# Nanobody substitutions against a thioredoxin-like protein

The target is a bacterial thioredoxin-like fold domain-containing protein.

Target sequence: MPRNPQFEGSVHAPEFPRDSVWLNTAKPISIRELEGKIVLLDFWTYCCINCLHVLPELKTLERKYREELVVLGVHSGKFTTEKETASIASAIDRYEIEHPVINDHDFQVWQSCGIRAWPSFTLNNPMGRIVGTHSGEGI

Starting nanobody, numbered sequentially rather than by an antibody scheme: QVQLVESGGGLVQPRGSLRLSCAASGFTAYIKSISWYRQAPGKEREMVSTINLIGNRINYSDSVKGRFTISRDNAKNTVYLHMNSLKPEDTAVYYCNAKYRGDSPWGQGTQVTVSS

Predicted structure:
Amino acid sequence: MPRNPQFEGSVHAPEFPRDSVWLNTAKPISIRELEGKIVLLDFWTYCCINCLHVLPELKTLERKYREELVVLGVHSGKFTTEKETASIASAIDRYEIEHPVINDHDFQVWQSCGIRAWPSFTLNNPMGRIVGTHSGEGI
Amino acid sequence: QVQLVESGGGLVQPRGSLRLSCAASGFTAYIKSISWYRQAPGKEREMVSTINLIGNRINYSDSVKGRFTISRDNAKNTVYLHMNSLKPEDTAVYYCNAKYRGDSPWGQGTQVTVSS
């Protein structure tokens, strides 16, 4: 991702795959619907301890910036059992995740965002442009 | 950041029908459920019907079961309350309420009056 200028973004975020399975939301979410919001994608898998350490920080950010920030979980399952929608739904309940989650079992979102490790995050500006990517804990 | 607007209320004769609408605007993806409540003068607000948007579970209060139907139109971000076989006892201000990100925002209400 371009470093300068950090807030303008250089690449528009791609839309989520049309056939994606969504959890914890009443309907699928499009990148277009998120224009006007800062969007944080959280790439995680529920067996990943470092991914789970991030969840309290996400809750803090979601509460602090509830009108400006949208967090979406991108569950890119590491193991076969983690790719099952029912297993992800159980993890969402166990960890009290309030934001929508997409089941990225085929790693389509992962690859389109250039992700290489768990946890990773992308940040989109209100114009839908990717302005940052970060890997590792500590957001 | 979610607003709810009710519409469709009015004056109707007994055994008549009305359809109430609850239109949601703002970022609606976080809405977990939409409920209809009503409040008659001098009484506490009471639940009428709930639709859970995640699992499509529907509940009705005993007083309206069999007469009222709740439904949704996701494309319009709207939940409907179809009220049939209306009785004078159904006279109230009807409110919609959402479960949203730990909040429970309310609409402004719409008056339903069932008169003889």

All structures and binding effects here are computed predictions, not measurements.

## Design 1: F27W+L53A

Binder F27 in CDR1 rests against target L34 and V70, and binder L53 in CDR2 against target A26. What follows from enlarging the first and trimming the second?

Prediction: Computed binding goes down, and the starting nanobody remains the reference. No reliable pose emerges to explain why.

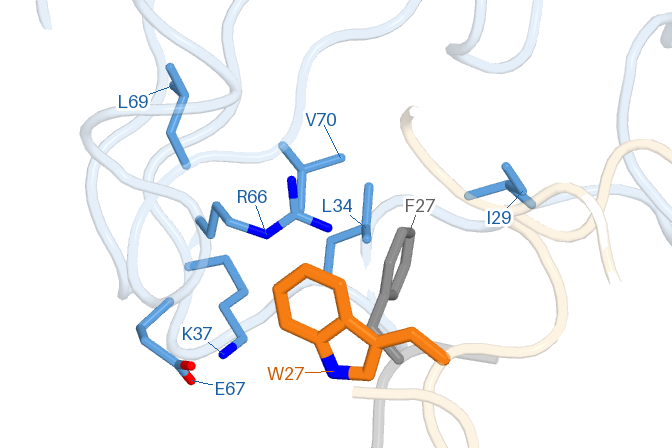
F27W near target L34 and V70, with the old side chain gray, the new one orange and target residues blue. Dashes in these pictures mark polar contacts in a single prediction; a bond that most other predictions lack is treated as absent in the text.

## Design 2: F27L+T28Y

In CDR1, binder F27 contacts target L34 and V70, while binder T28 grazes target K27. How do leucine and tyrosine compare?

Prediction: A large predicted gain makes this the reference. Binder L27 meets target K37, and Y28 lies against target A26 and K27. The backbones of binder A29 and N74 gain hydrogen bonds to target A26 and K27, respectively. The broad ring may help seat this target loop, though neither substitution is tested alone.

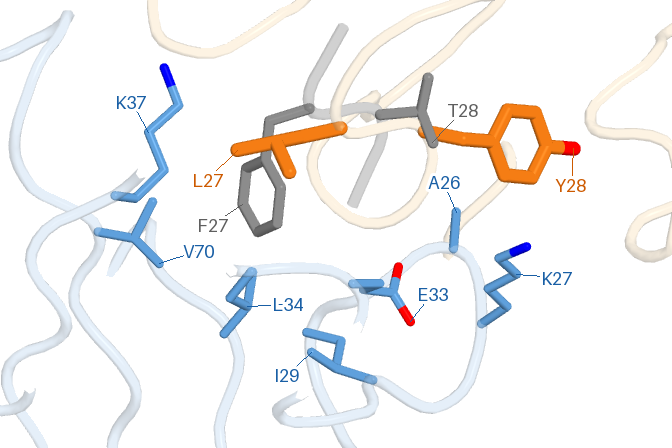
F27L+T28Y near target A26, K27, L34 and K37.

## Design 3: L53V+I54L+R101M

Binder L53 and I54 cover target N24 to A26, while R101 in CDR3 hydrogen-bonds to the target backbone at R66 and L69. What do these nonpolar replacements do?

Prediction: They are predicted to destabilize the complex greatly, so the reference stands. The pose is uncertain, but methionine's inability to donate side-chain hydrogen bonds may contribute.

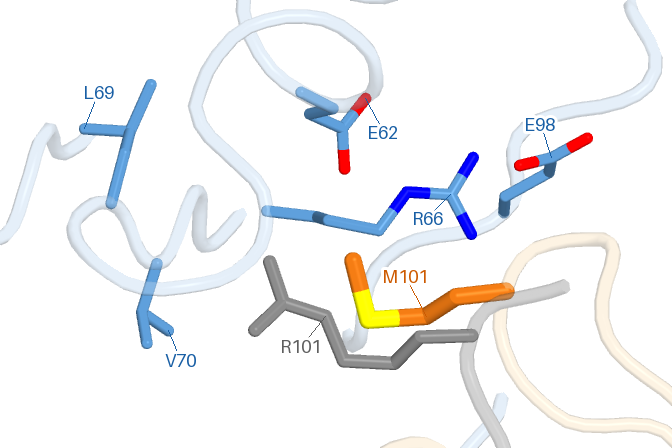
R101M near target E62, R66 and L69.

## Design 4: L27F+I54Y

Binder L27 touches target K37, and I54 touches target N24 and T25. What if both become aromatic?

Prediction: Computed binding goes down sharply, and neither is kept. Without a dependable pose, the cause is unclear.

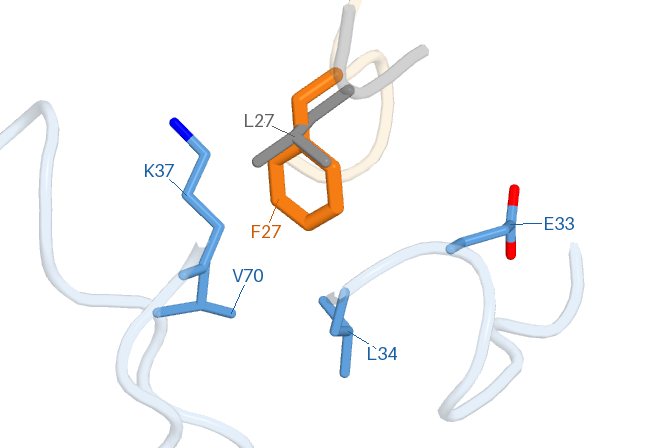
L27F near target L34, K37 and V70.

## Design 5: A29I+R101L

Binder A29 touches target I29, and its backbone bonds to target T25 and A26. Binder R101 bonds to the target backbone. How do branched hydrophobic residues fare here?

Prediction: The predicted loss is large, leaving the reference unchanged. The pose shifts: the new isoleucine meets target V70, the L101 backbone bonds to target R63, and binder I54 leaves target N24 and T25. A loosened grip on that loop probably contributes.

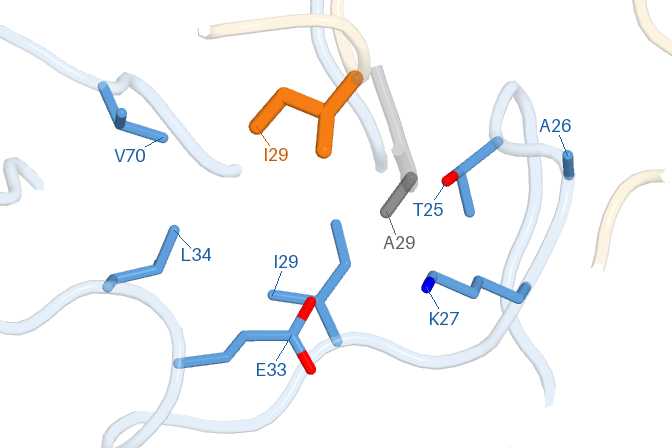
Binder A29I near target A26, I29 and V70.

## Design 6: R101T+G102S

Binder R101 bonds to the backbone of target R66 and L69, while binder G102 only brushes R66. What happens with small hydroxyl side chains?

Prediction: Computed binding goes far down, and the reference holds. Binder S102 hydrogen-bonds to target R66, but T101 finds no lasting contact and binder D103 loses its salt bridge to R66. Threonine plausibly lacks arginine's reach.

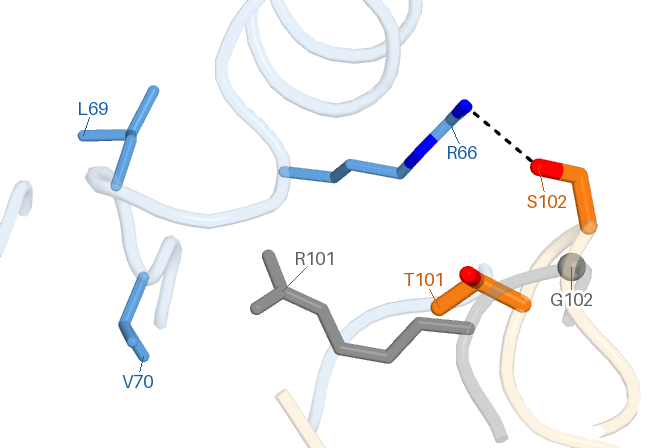
R101T+G102S near target R66, L69 and V70.

## Design 7: Y30F+I54Q+D103V

Binder Y30 in CDR1 touches target V70 and P100 and bonds to the target V71 backbone. Binder I54 contacts target N24 and T25, and D103 pairs with target R66. What does redistributing polarity do?

Prediction: It is predicted to stabilize the complex, and this becomes the reference. Binder F30 nestles among target I29, L34, V70, L72 and P100, Q54 bonds to the target N24 backbone, and V103 touches target R66 without a salt bridge. Fuller hydrophobic burial and the new bond may outweigh the lost polar contacts.

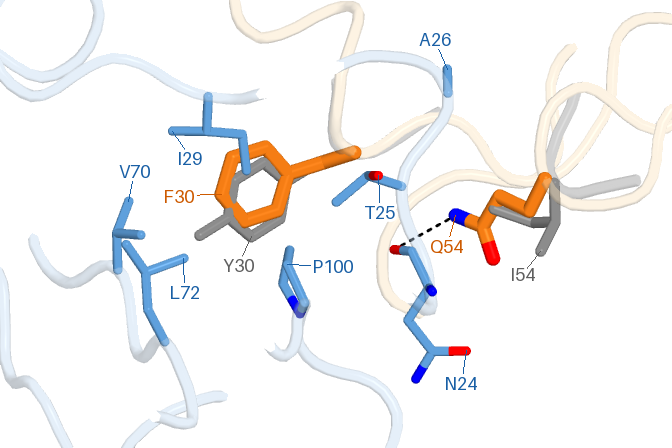
Y30F+I54Q near target N24, T25, V70, L72 and P100.

## Design 8: Q54Y+G55N

Binder Q54 lies against target N24 and T25 and bonds to the N24 backbone, while binder G55 has no persistent contact. Do larger residues change anything?

Prediction: Computed binding goes up, and both substitutions join the reference. Y54 keeps glutamine's contacts, and N55 makes no steady ones. A ring may cover the loop better, but the contacts do not explain the gain.

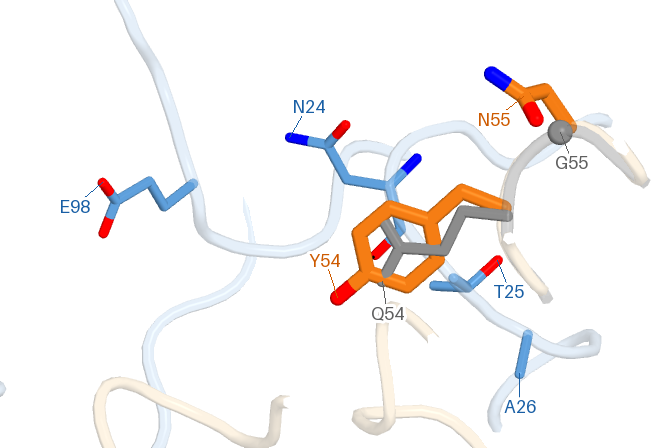
Q54Y+G55N near target N24 and T25.

## Design 9: Y28G+R101K

Binder Y28 covers target A26 and K27. Binder R101 now forms a salt bridge with target E62 alongside its bonds to the target backbone. What do glycine and lysine bring?

Prediction: They bring a large predicted loss and are dropped. G28 scarcely reaches the loop, and K101 retains only its own backbone's bond to target R66. Lost ring packing could matter, as could losing arginine's forked hydrogen-bonding tip.

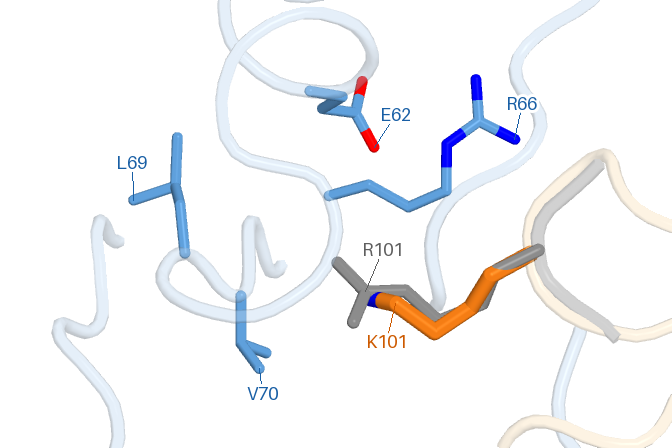
R101K near target E62, R66 and L69.

## Design 10: A29F+F30Y

Binder A29 touches target K27 and I29, while F30 fills the target's hydrophobic patch around V70. What comes of adding a ring and a hydroxyl?

Prediction: Computed binding is about level, so the reference stays. Binder F29 spreads over target I29, E33, L34, V70 and P100, while Y30 keeps only P100. One ring appears to take over from the other.

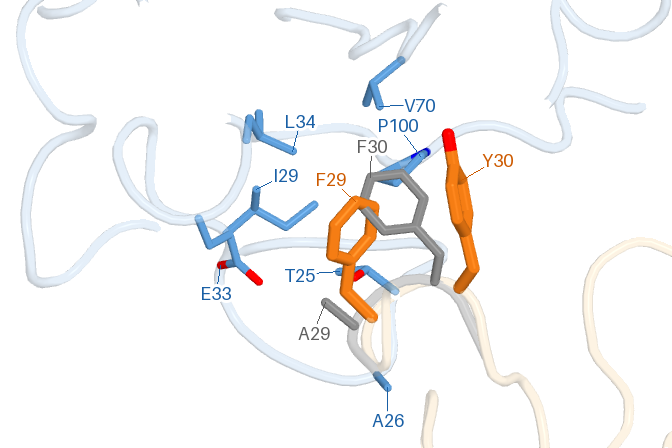
A29F+F30Y near target I29, L34, V70 and P100.

## Design 11: A29S+I31W+L53T

Target A26 shares a backbone hydrogen bond with binder A29, is grazed by binder I31 and supports binder L53. How does changing all three turn out?

Prediction: Computed binding goes down steeply, and none is retained. S29 adds hydrogen bonds to target E33 and the K27 backbone, W31 still only grazes A26, and T53 still touches it. Binder F30 loses target L34 and L72, suggesting that the new bonds cannot repay poorer packing.

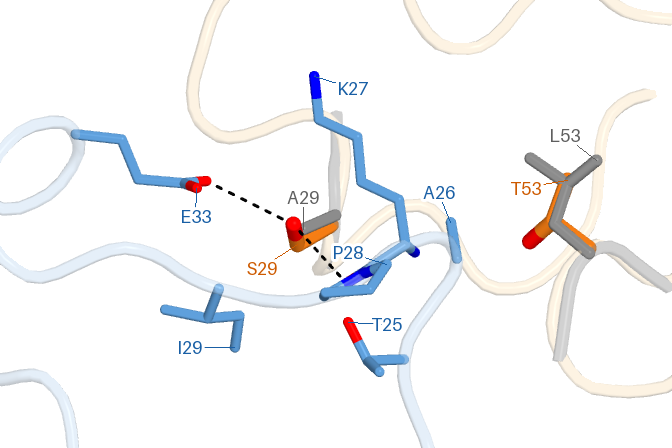
A29S+L53T near target A26, K27 and E33.

## Design 12: F30Q+L53R

Binder F30 occupies the hydrophobic patch, and L53 leans on target A26. What if both turn polar?

Prediction: The pair is predicted to destabilize the complex severely, and the reference remains. No trustworthy pose results, though polar groups probably suit these nonpolar contacts poorly.

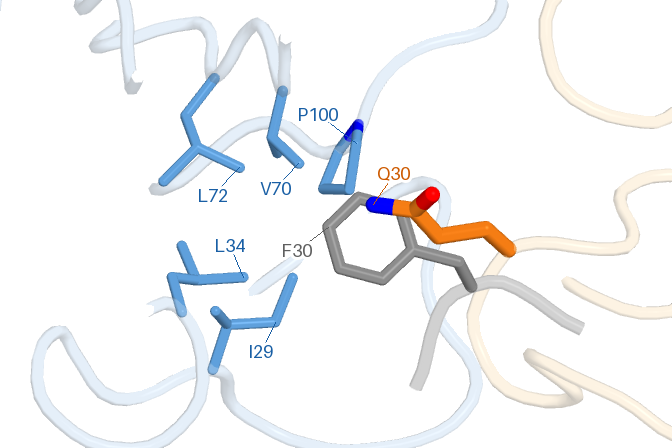
F30Q near target L34, V70, L72 and P100.

## Design 13: A29F+F30Y+V103D

Binder A29 and F30 both touch target I29, while binder V103 now lacks a steady partner. What does adding aspartate to design 10's substitutions do?

Prediction: Computed binding is essentially unchanged, and the reference is kept. F29 again takes over much of the patch, and D103 forms a salt bridge with target R66. Since design 10 fares similarly, that bridge seems to add little.

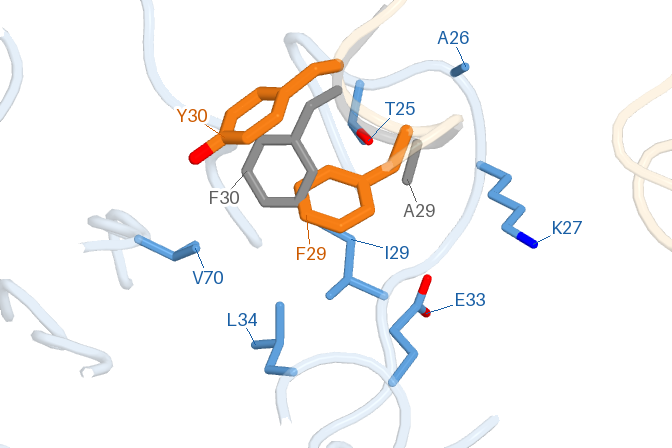
A29F+F30Y near target I29, E33, L34 and V70.

## Design 14: Y28W+Y54L

Binder Y28 rests on target A26 and K27, and Y54 on target N24 and T25, bonding to the N24 backbone. What follows when both tyrosines go?

Prediction: A large predicted loss leaves the reference in place. W28 touches only target K27, and L54 packs without the hydrogen bond. Binder N74 and N77 also lose bonds to K27, so a thinner polar network may be responsible.

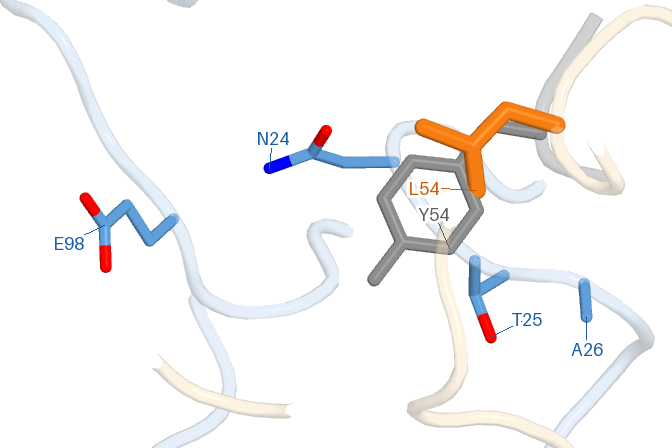
Y54L near target N24 and T25.

## Design 15: L53F+R101D

Binder L53 contacts target A26, and R101 pairs with target E62. What is the effect of a ring plus a charge reversal?

Prediction: Computed binding goes down heavily, and both are discarded. F53 still meets A26. D101 forms a salt bridge with target R66, which apparently cannot replace arginine's links to target E62 and L69, although F53 may share the blame.

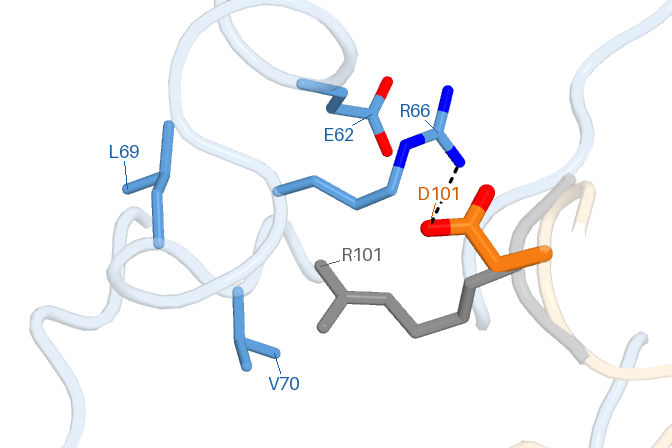
R101D near target E62, R66 and L69.

## Design 16: L27F+F30Y

Binder L27 now touches target L34, beside F30 in the hydrophobic patch. What happens when both revert to their starting residues?

Prediction: The reversion is predicted to destabilize the complex and is not kept. F27 reaches target I29 and L34, but Y30 holds only target V70 and P100. Its hydroxyl may hinder full burial.

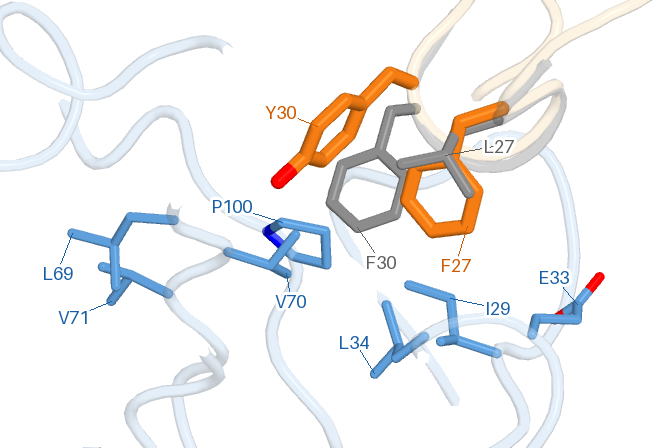
L27F+F30Y near target I29, L34, V70 and P100.

## Design 17: L27A+L53F

Binder L27 sits against target L34, and L53 against target A26. How does shrinking one and enlarging the other play out?

Prediction: The predicted loss is large, and the reference stands. A27 has no stable contact, while F53 stays on A26. Alanine may be too short, but its effect is not isolated.

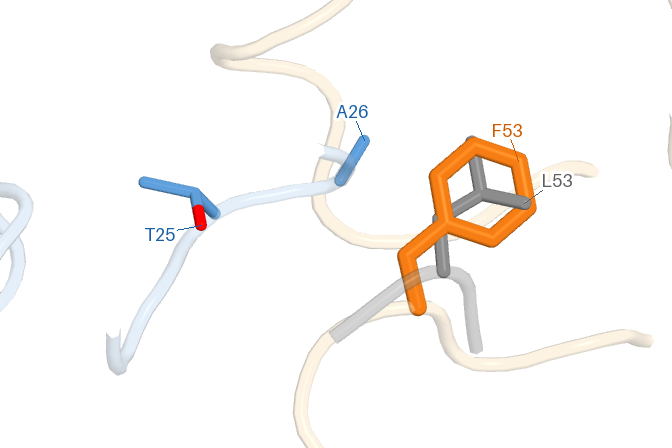
L53F near target T25 and A26.

## The final design

Design 8 is the best overall, a large predicted gain over the start with a confidently modelled interface. It carries F27L+T28Y+Y30F+I54Y+G55N+D103V.

Final sequence: QVQLVESGGGLVQPRGSLRLSCAASGLYAFIKSISWYRQAPGKEREMVSTINLYNNRINYSDSVKGRFTISRDNAKNTVYLHMNSLKPEDTAVYYCNAKYRGVSPWGQGTQVTVSS

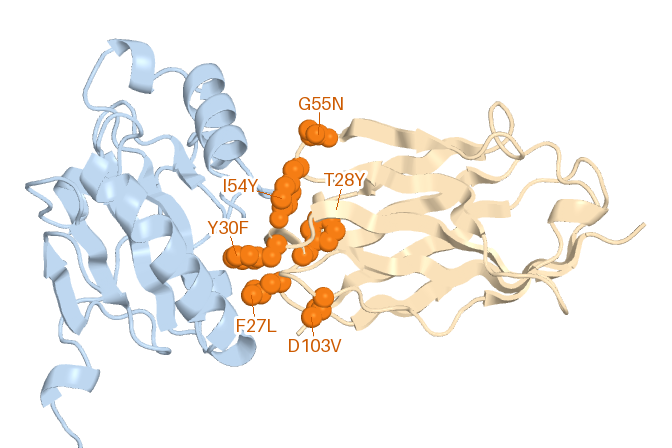
The final complex, with the target pale blue, the binder pale orange and side chains that differ from the start as orange spheres.

## What this target wants

The predictions favor a nonpolar ring on the target patch of I29, L34, V70, L72 and P100. Binder F30 supplies it, with L27 alongside, and F29 paired with Y30 does about as well.

Along target N24 to K27, they favor binder Y28, L53 and a hydrogen-bonding residue such as tyrosine at 54, supported by framework R72, N74 and N77. Context matters, since Y54 also appears in a predicted loss alongside L27F. Near target E62, they favor binder R101, which combines reach, positive charge and hydrogen-bond donors. A salt bridge from binder position 103 appears dispensable.

They disfavor replacing binder L53 or R101, stripping the side chain at 27 or 28, and placing glutamine at 30. Because substitutions come in groups, these preferences remain inferences.